The starting design is a 77-residue minibinder that lays its first two helices against the probable GTP-binding protein EngB from Gammaproteobacteria. All the structures and binding effects described here come from computation, and none has been measured.

Target sequence: MQTIKYDSAEFLTSAQKYSQCPSDTGAEVAFAGRSNAGKSSSMNTLTRNSKLARTSKTPGRTQLLNFFSLSGGDYRLVDLPGYGFAKVNRTMKEDWEENIGEYLAERVSLRGVVLVMDIRHPMTEFDQRMVEWAVQTEMPMRILLTKSDKLKKGPAKNTYLKINNELRSRAPWLSAQLYSSLKREGVNELSEWLNGQLTETID

Starting design: MLRRVLKKFDYLLDKFRRIPNPTPEDVRDILSRLSRVFSSALRRFRGNPRSVEEILRHYLEIKDEIIFDAVVLRRRR

Predicted structure:
Amino acid sequence: MQTIKYDSAEFLTSAQKYSQCPSDTGAEVAFAGRSNAGKSSSMNTLTRNSKLARTSKTPGRTQLLNFFSLSGGDYRLVDLPGYGFAKVNRTMKEDWEENIGEYLAERVSLRGVVLVMDIRHPMTEFDQRMVEWAVQTEMPMRILLTKSDKLKKGPAKNTYLKINNELRSRAPWLSAQLYSSLKREGVNELSEWLNGQLTETID
Amino acid sequence: MLRRVLKKFDYLLDKFRRIPNPTPEDVRDILSRLSRVFSSALRRFRGNPRSVEEILRHYLEIKDEIIFDAVVLRRRR
Repeated sequence: MQTIKYDSAEFLTSAQKYSQCPSDTGAEVAFAGRSNAGKSSSMNTLTRNSKLARTSKTPGRTQLLNFFSLSGGDYRLVDLPGYGFAKVNRTMKEDWEENIGEYLAERVSLRGVVLVMDIRHPMTEFDQRMVEWAVQTEMPMRILLTKSDKLKKGPAKNTYLKINNELRSRAPWLSAQLYSSLKREGVNELSEWLNGQLTETID
Repeated sequence: MLRRVLKKFDYLLDKFRRIPNPTPEDVRDILSRLSRVFSSALRRFRGNPRSVEEILRHYLEIKDEIIFDAVVLRRRR
């Protein structure tokens, strides 16, 4: 069993399309989510590097996949471009689906997806499509309910229970957790889930 | 694990079949992508001969279906 050190994360490369991705070897987990859901903050907290993942706040710009290497083997974290820019036109949403669709569909080393959601606005239309995709493809998915510090503990727990119960009823490879980048709560849980996906043994 | 990989082959066949009038470039593209997924799958499962056999069998089946569809469409021209 290998121990992965997430603070070893280093930028590897960016890709606009699948042909520019690194060789499809080893194992990787991708982070997905709406642009303002806290994806970059979540990754930076996990890796203890405040500059690792750039915030994609500018609407309609670069749809890059960003790859980060991890020590201990051929392991990567992948930062997918944000989605769900509500004020942008349909073409930008379709561009996201086209630009990362090949990656999601064809990447063999992809072992799981962390879907980042703001706990105050969970399960948007696009989030639900990602969950459905994970059901159809049997792709392990961990829902990261971010900014849980913005709610009282009772309401945060209730939201978690509702979402996690729904996910588990749909498929055993779906699960959720609470997460707070500000308080560094949930980081160990996420690390444990990531370890499971990245070090999964071959049958 | 293996099922996830085999589904990628099915996805590529479905993607090709959704092209209304595939060109020779479309055929070359889909076969190149299929070969790429196949190579990655073999690398991942190289320590498991039964998985490798199933990957090869499924790959060849999908490849044959793509080529057959392309030949049928080409005969219309």

On the binder's first helix, Arg3, Arg4 and Lys7 gather around the target's Glu138, while Lys8 hydrogen bonds to the target's backbone. From the second helix, Arg33 and Arg36 form salt bridges with EngB's Glu102 and Glu106. Farther along, the binder meets target loops around Asp24, Val108 and Ile202. Each variant is built on and compared with the best design so far, called the working design.

The first variant, R4E, is predicted to bind far more weakly. The binder's Arg4 lies against the target's Glu138, Met139 and Pro140 and forms a salt bridge with Glu200. Glutamate brings a negative charge into this acidic neighbourhood, probably turning attraction into repulsion, and the variant has no reliably modelled binding position. Arg4 stays.

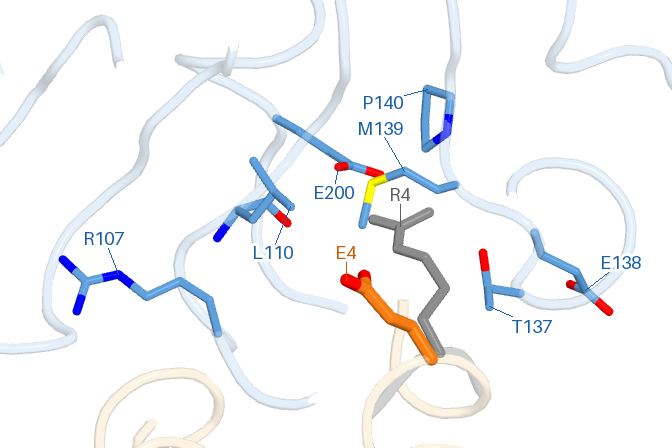
R4E, laid onto the earlier design's pose, with the old side chain in gray, the new one in orange and target residues including Glu138, Pro140 and Glu200 in blue. In every panel, a dashed line is a polar contact in that particular model; the text goes by what most predictions agree on, which may be fewer bonds.

R44Y, on the second helix, leaves predicted binding about the same. Arg44 hydrogen bonds to the backbone of the target's Val108 and pairs with Glu200, but sits near the like charge of Arg111. Tyrosine instead bonds to the backbone of EngB's Gly26 and adds contact with Thr25, Ser109 and Ile202. The gains and losses seem to cancel, and the edit is not kept.

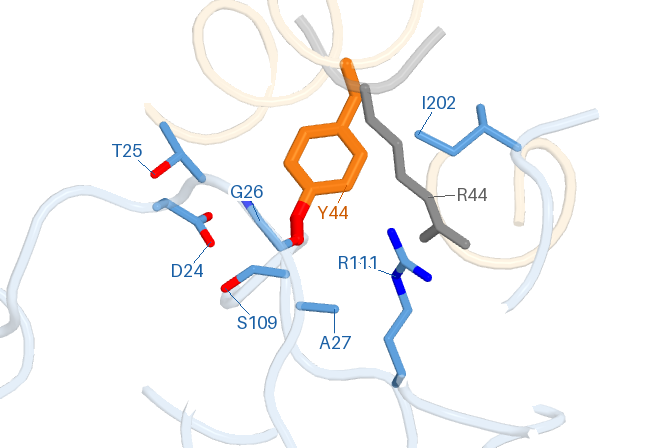
R44Y beside the target's Thr25, Gly26, Ser109, Arg111 and Ile202.

S40A is predicted to strengthen binding. Alanine gives up this second-helix serine's hydrogen bond to the target's Asp24 but still rests against Asp24 and Val108. Alanine favors helices and is easier to shield from water, which may outweigh the lost bond. S40A joins the working design.

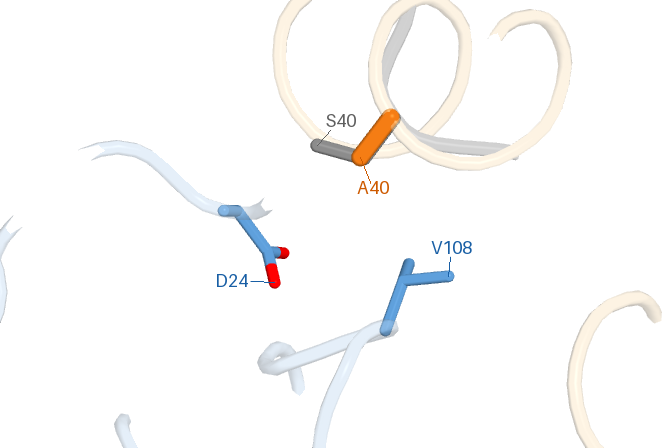
S40A next to the target's Asp24 and Val108.

At the same position, A40E is predicted to weaken binding sharply. Where alanine fits against the target's Asp24 and Val108, glutamate yields no credible complex. A longer, acidic side chain would likely crowd the site and repel the aspartate, so Ala40 remains.

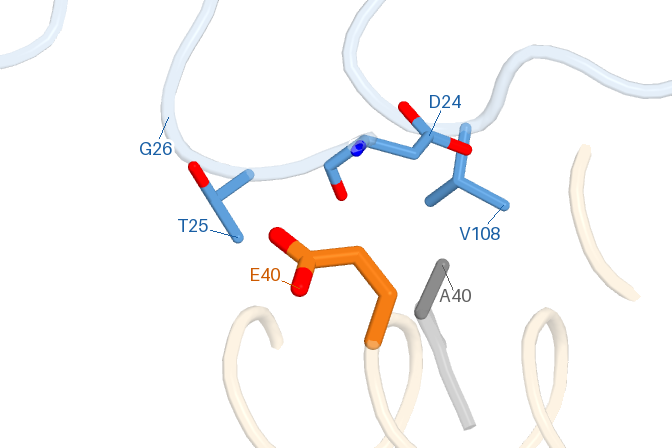
A40E with the target's Asp24, Thr25, Gly26 and Val108.

Pairing K7R with Y11D on the first helix gives much weaker predicted binding. In the working design, Lys7 touches the target's Glu138 and Tyr11 covers its Ala105, but the variant cannot be placed with confidence. Trading an aromatic ring for an acid near EngB's Glu106 looks like the harsher change, though the effects cannot be separated. Both edits are dropped.

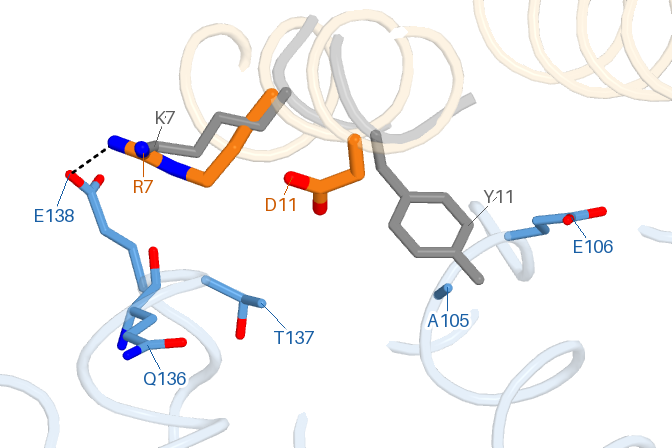
K7R and Y11D near the target's Ala105, Glu106 and Glu138.

The variant carrying R3T and K8W is also predicted to bind far more weakly. Threonine cannot replace Arg3's salt bridge to the target's Glu138, and bulky tryptophan is a poor substitute for the Lys8 amine, which bonds to the target backbone at Ala105 and Arg107. Either loss could matter, and no dependable pose emerges. The working design is unchanged.

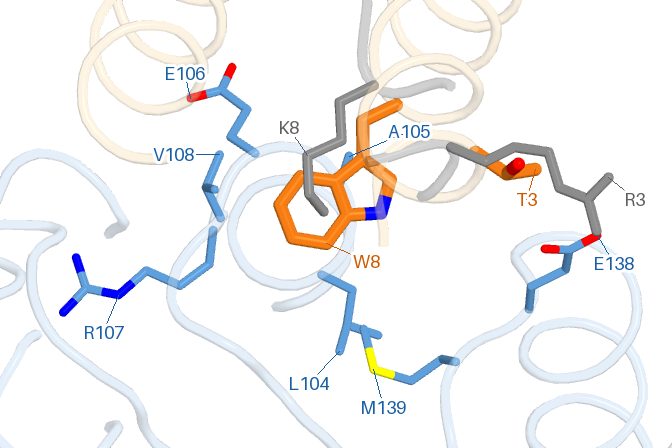
R3T and K8W with target residues including Ala105, Arg107 and Glu138.

Together, R43E and N48H are predicted to tighten binding. On the second helix, Glu43 loses arginine's hydrogen bond to the backbone of the target's Asp24 and only grazes Thr25. In the following binder loop, Asn48 hardly reaches the target's Asp203, whereas histidine settles against Ile202, as does the binder's Met1. Better coverage of that hydrophobic side chain may explain the gain, but neither edit is tested alone. Both are carried forward.

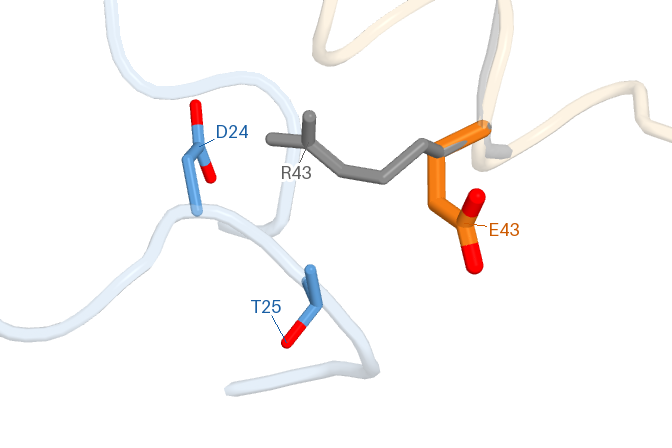
R43E beside the target's Asp24 and Thr25.

With R3Y and A41R, predicted binding falls steeply. Tyrosine removes the charge that pairs Arg3 with the target's Glu138. On the second helix, Ala41 just brushes EngB's Val108, and there may be too little room for arginine. The modelled complex is too uncertain to tell these explanations apart, and neither edit is retained.

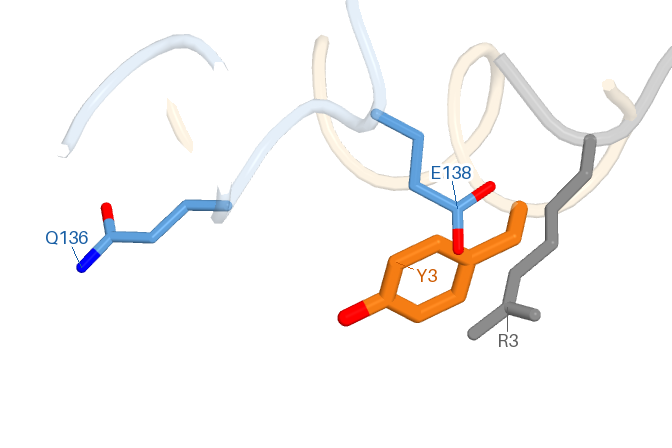
R3Y near the target's Gln136 and Glu138.

R36I combined with R44L is predicted to weaken binding. Arg36 leans on the target's Tyr18 and bridges to Glu102 and Glu106, while isoleucine makes no lasting contact. Leu44 reaches EngB's Ile202 but gives up the hydrogen bond to its Val108 backbone. A new salt bridge from the binder's Lys15 to the target's Glu102 apparently does not make up the difference, and the pair is set aside.

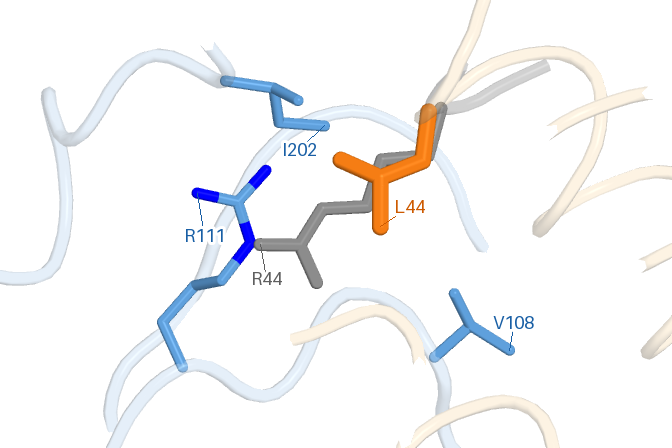
R44L among the target's Val108, Arg111 and Ile202.

K8H on its own is predicted to weaken binding greatly. Histidine keeps the hydrogen bond to the backbone of the target's Ala105 but loses the one to Arg107. Elsewhere, the binder's Lys7 and Arg36 lose their links to the target's Gln136 and Glu102, respectively. Lysine's reach and charge probably suit the backbone carbonyls at the end of this target helix better than a short, mostly neutral ring does. Lys8 stays.

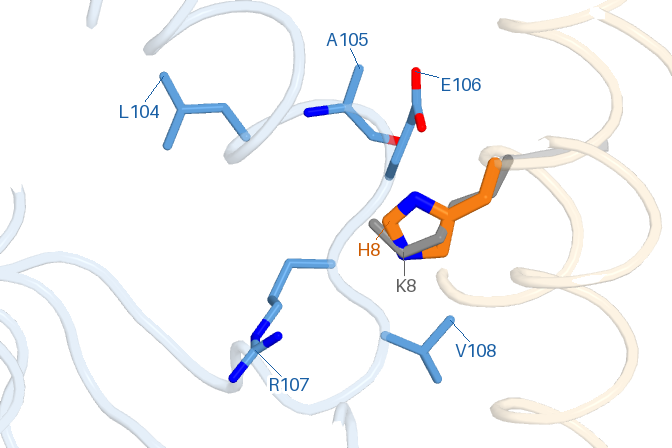
K8H against the target stretch from Leu104 to Val108.

A variant with K7N and A41G is predicted to bind more weakly. Asparagine keeps neither Lys7's salt bridge to the target's Glu138 nor its bond to the Gln136 backbone. Gly41, like alanine, only skims EngB's Val108, but glycine may loosen the second helix, where the binder's Arg36 and Val37 also lose contacts. Neither edit is adopted.

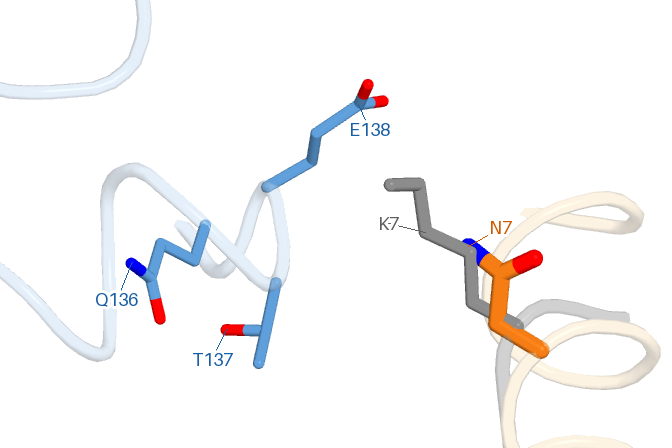
K7N with the target's Gln136, Thr137 and Glu138.

L12N plus V37N produces a large predicted loss of binding. Leu12 and Val37 approach the target's Glu106 from the first and second helices, and with asparagines there the binder finds no convincing placement. Polar amides may disturb both that contact and the fit between the binder's helices. The hydrophobic pair remains.

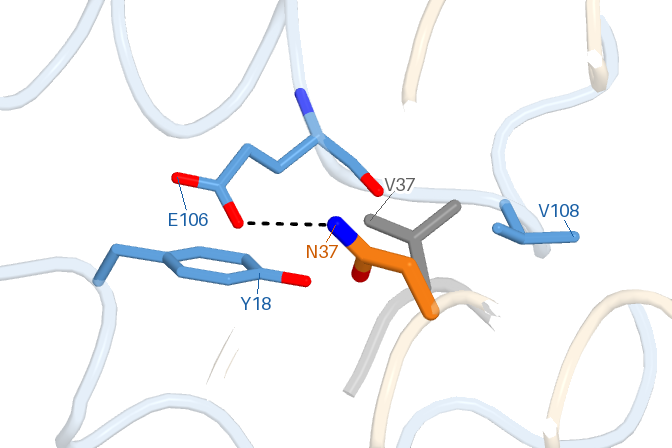
V37N near the target's Tyr18, Glu106 and Val108.

Combining K7L and L42Q makes little difference to predicted binding. Leu7 exchanges lysine's polar bonds for close contact with the target's Thr137 and Glu138, while binder position 42, on the second helix, has no stable target contact before or after. Nonpolar contact therefore seems able to stand in for charge at position 7. The working design stays as it is.

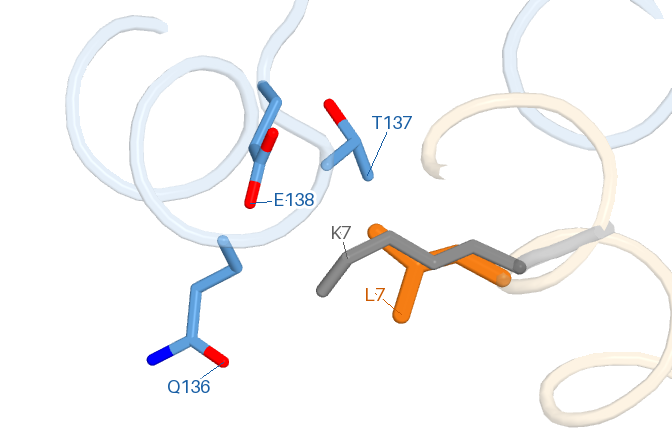
K7L alongside the target's Gln136, Thr137 and Glu138.

When K7L is paired with R44Q, the design is predicted to bind more tightly. Leu7 again lies against the target's Thr137 and Glu138. Gln44 still touches EngB's Val108, shifts its backbone hydrogen bond to Gly26, and bonds to Arg111, which previously faced another positive charge. Relief of that repulsion is a plausible source of the gain, although R44Q is never tested alone. Both edits enter the working design.

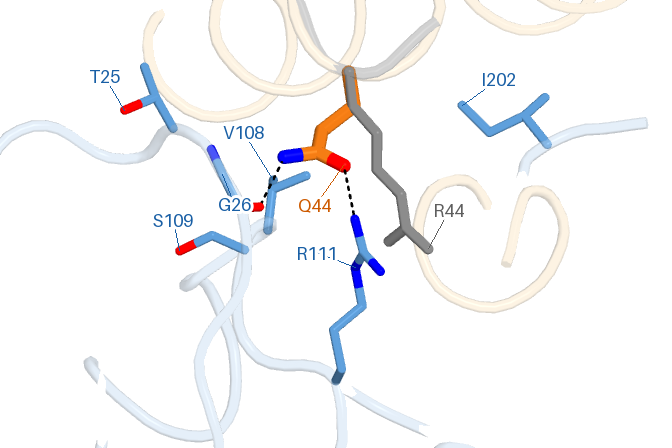
R44Q with target residues including Gly26, Val108 and Arg111.

R3E together with R4S is predicted to weaken binding severely. Glu3 puts a negative charge beside the target's Glu138, where arginine formed a salt bridge. The short Ser4 loses arginine's contact with the target's Met139 and Pro140 and its pairing with Glu200. Both changes plausibly contribute, and the arginines are retained.

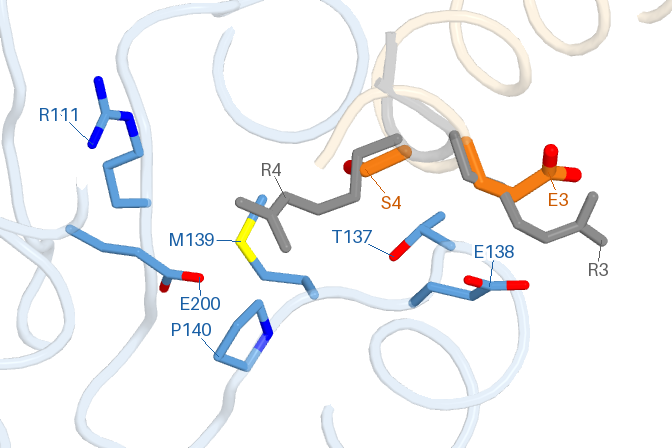
R3E and R4S near the target's Glu138, Met139, Pro140 and Glu200.

The best design overall carries K7L, S40A, R43E, R44Q and N48H, and is predicted to bind far more tightly than the start.

Final design: MLRRVLLKFDYLLDKFRRIPNPTPEDVRDILSRLSRVFSAALEQFRGHPRSVEEILRHYLEIKDEIIFDAVVLRRRR

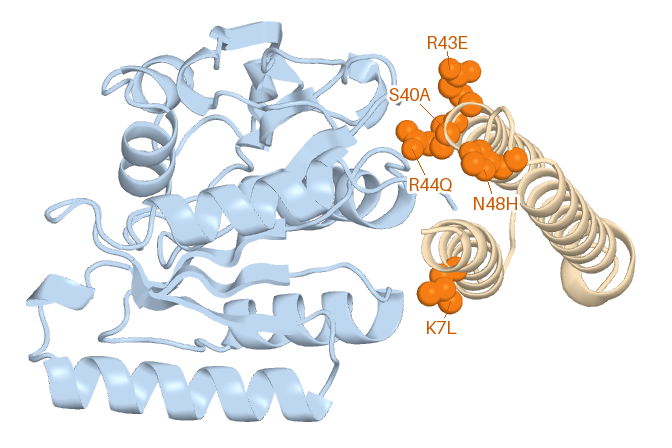
The final complex, with the target in pale blue, the binder in pale orange and side chains that differ from the start as orange spheres.

Against this face of EngB, the predictions favor long, positive side chains in specific places. The clearest cases are the binder's Arg4, between the target's Glu138 and Glu200, and its Lys8, at the target backbone of Ala105 and Arg107. Paired edits also support keeping the binder's Arg3 and Arg36 next to target glutamates, with aromatic Tyr11 and hydrophobic Leu12 and Val37 around EngB's Ala105 and Glu106.

Elsewhere, positive charge appears dispensable. The favored binder has leucine at position 7, a small alanine at 40, a neutral hydrogen-bonding glutamine at 44, and Glu43 together with His48. The predictions argue against acids at binder positions 4 and 40 and a ring in place of Lys8. Less directly, they also disfavor polar replacements for the hydrophobic contacts, and either arginine or glycine at position 41.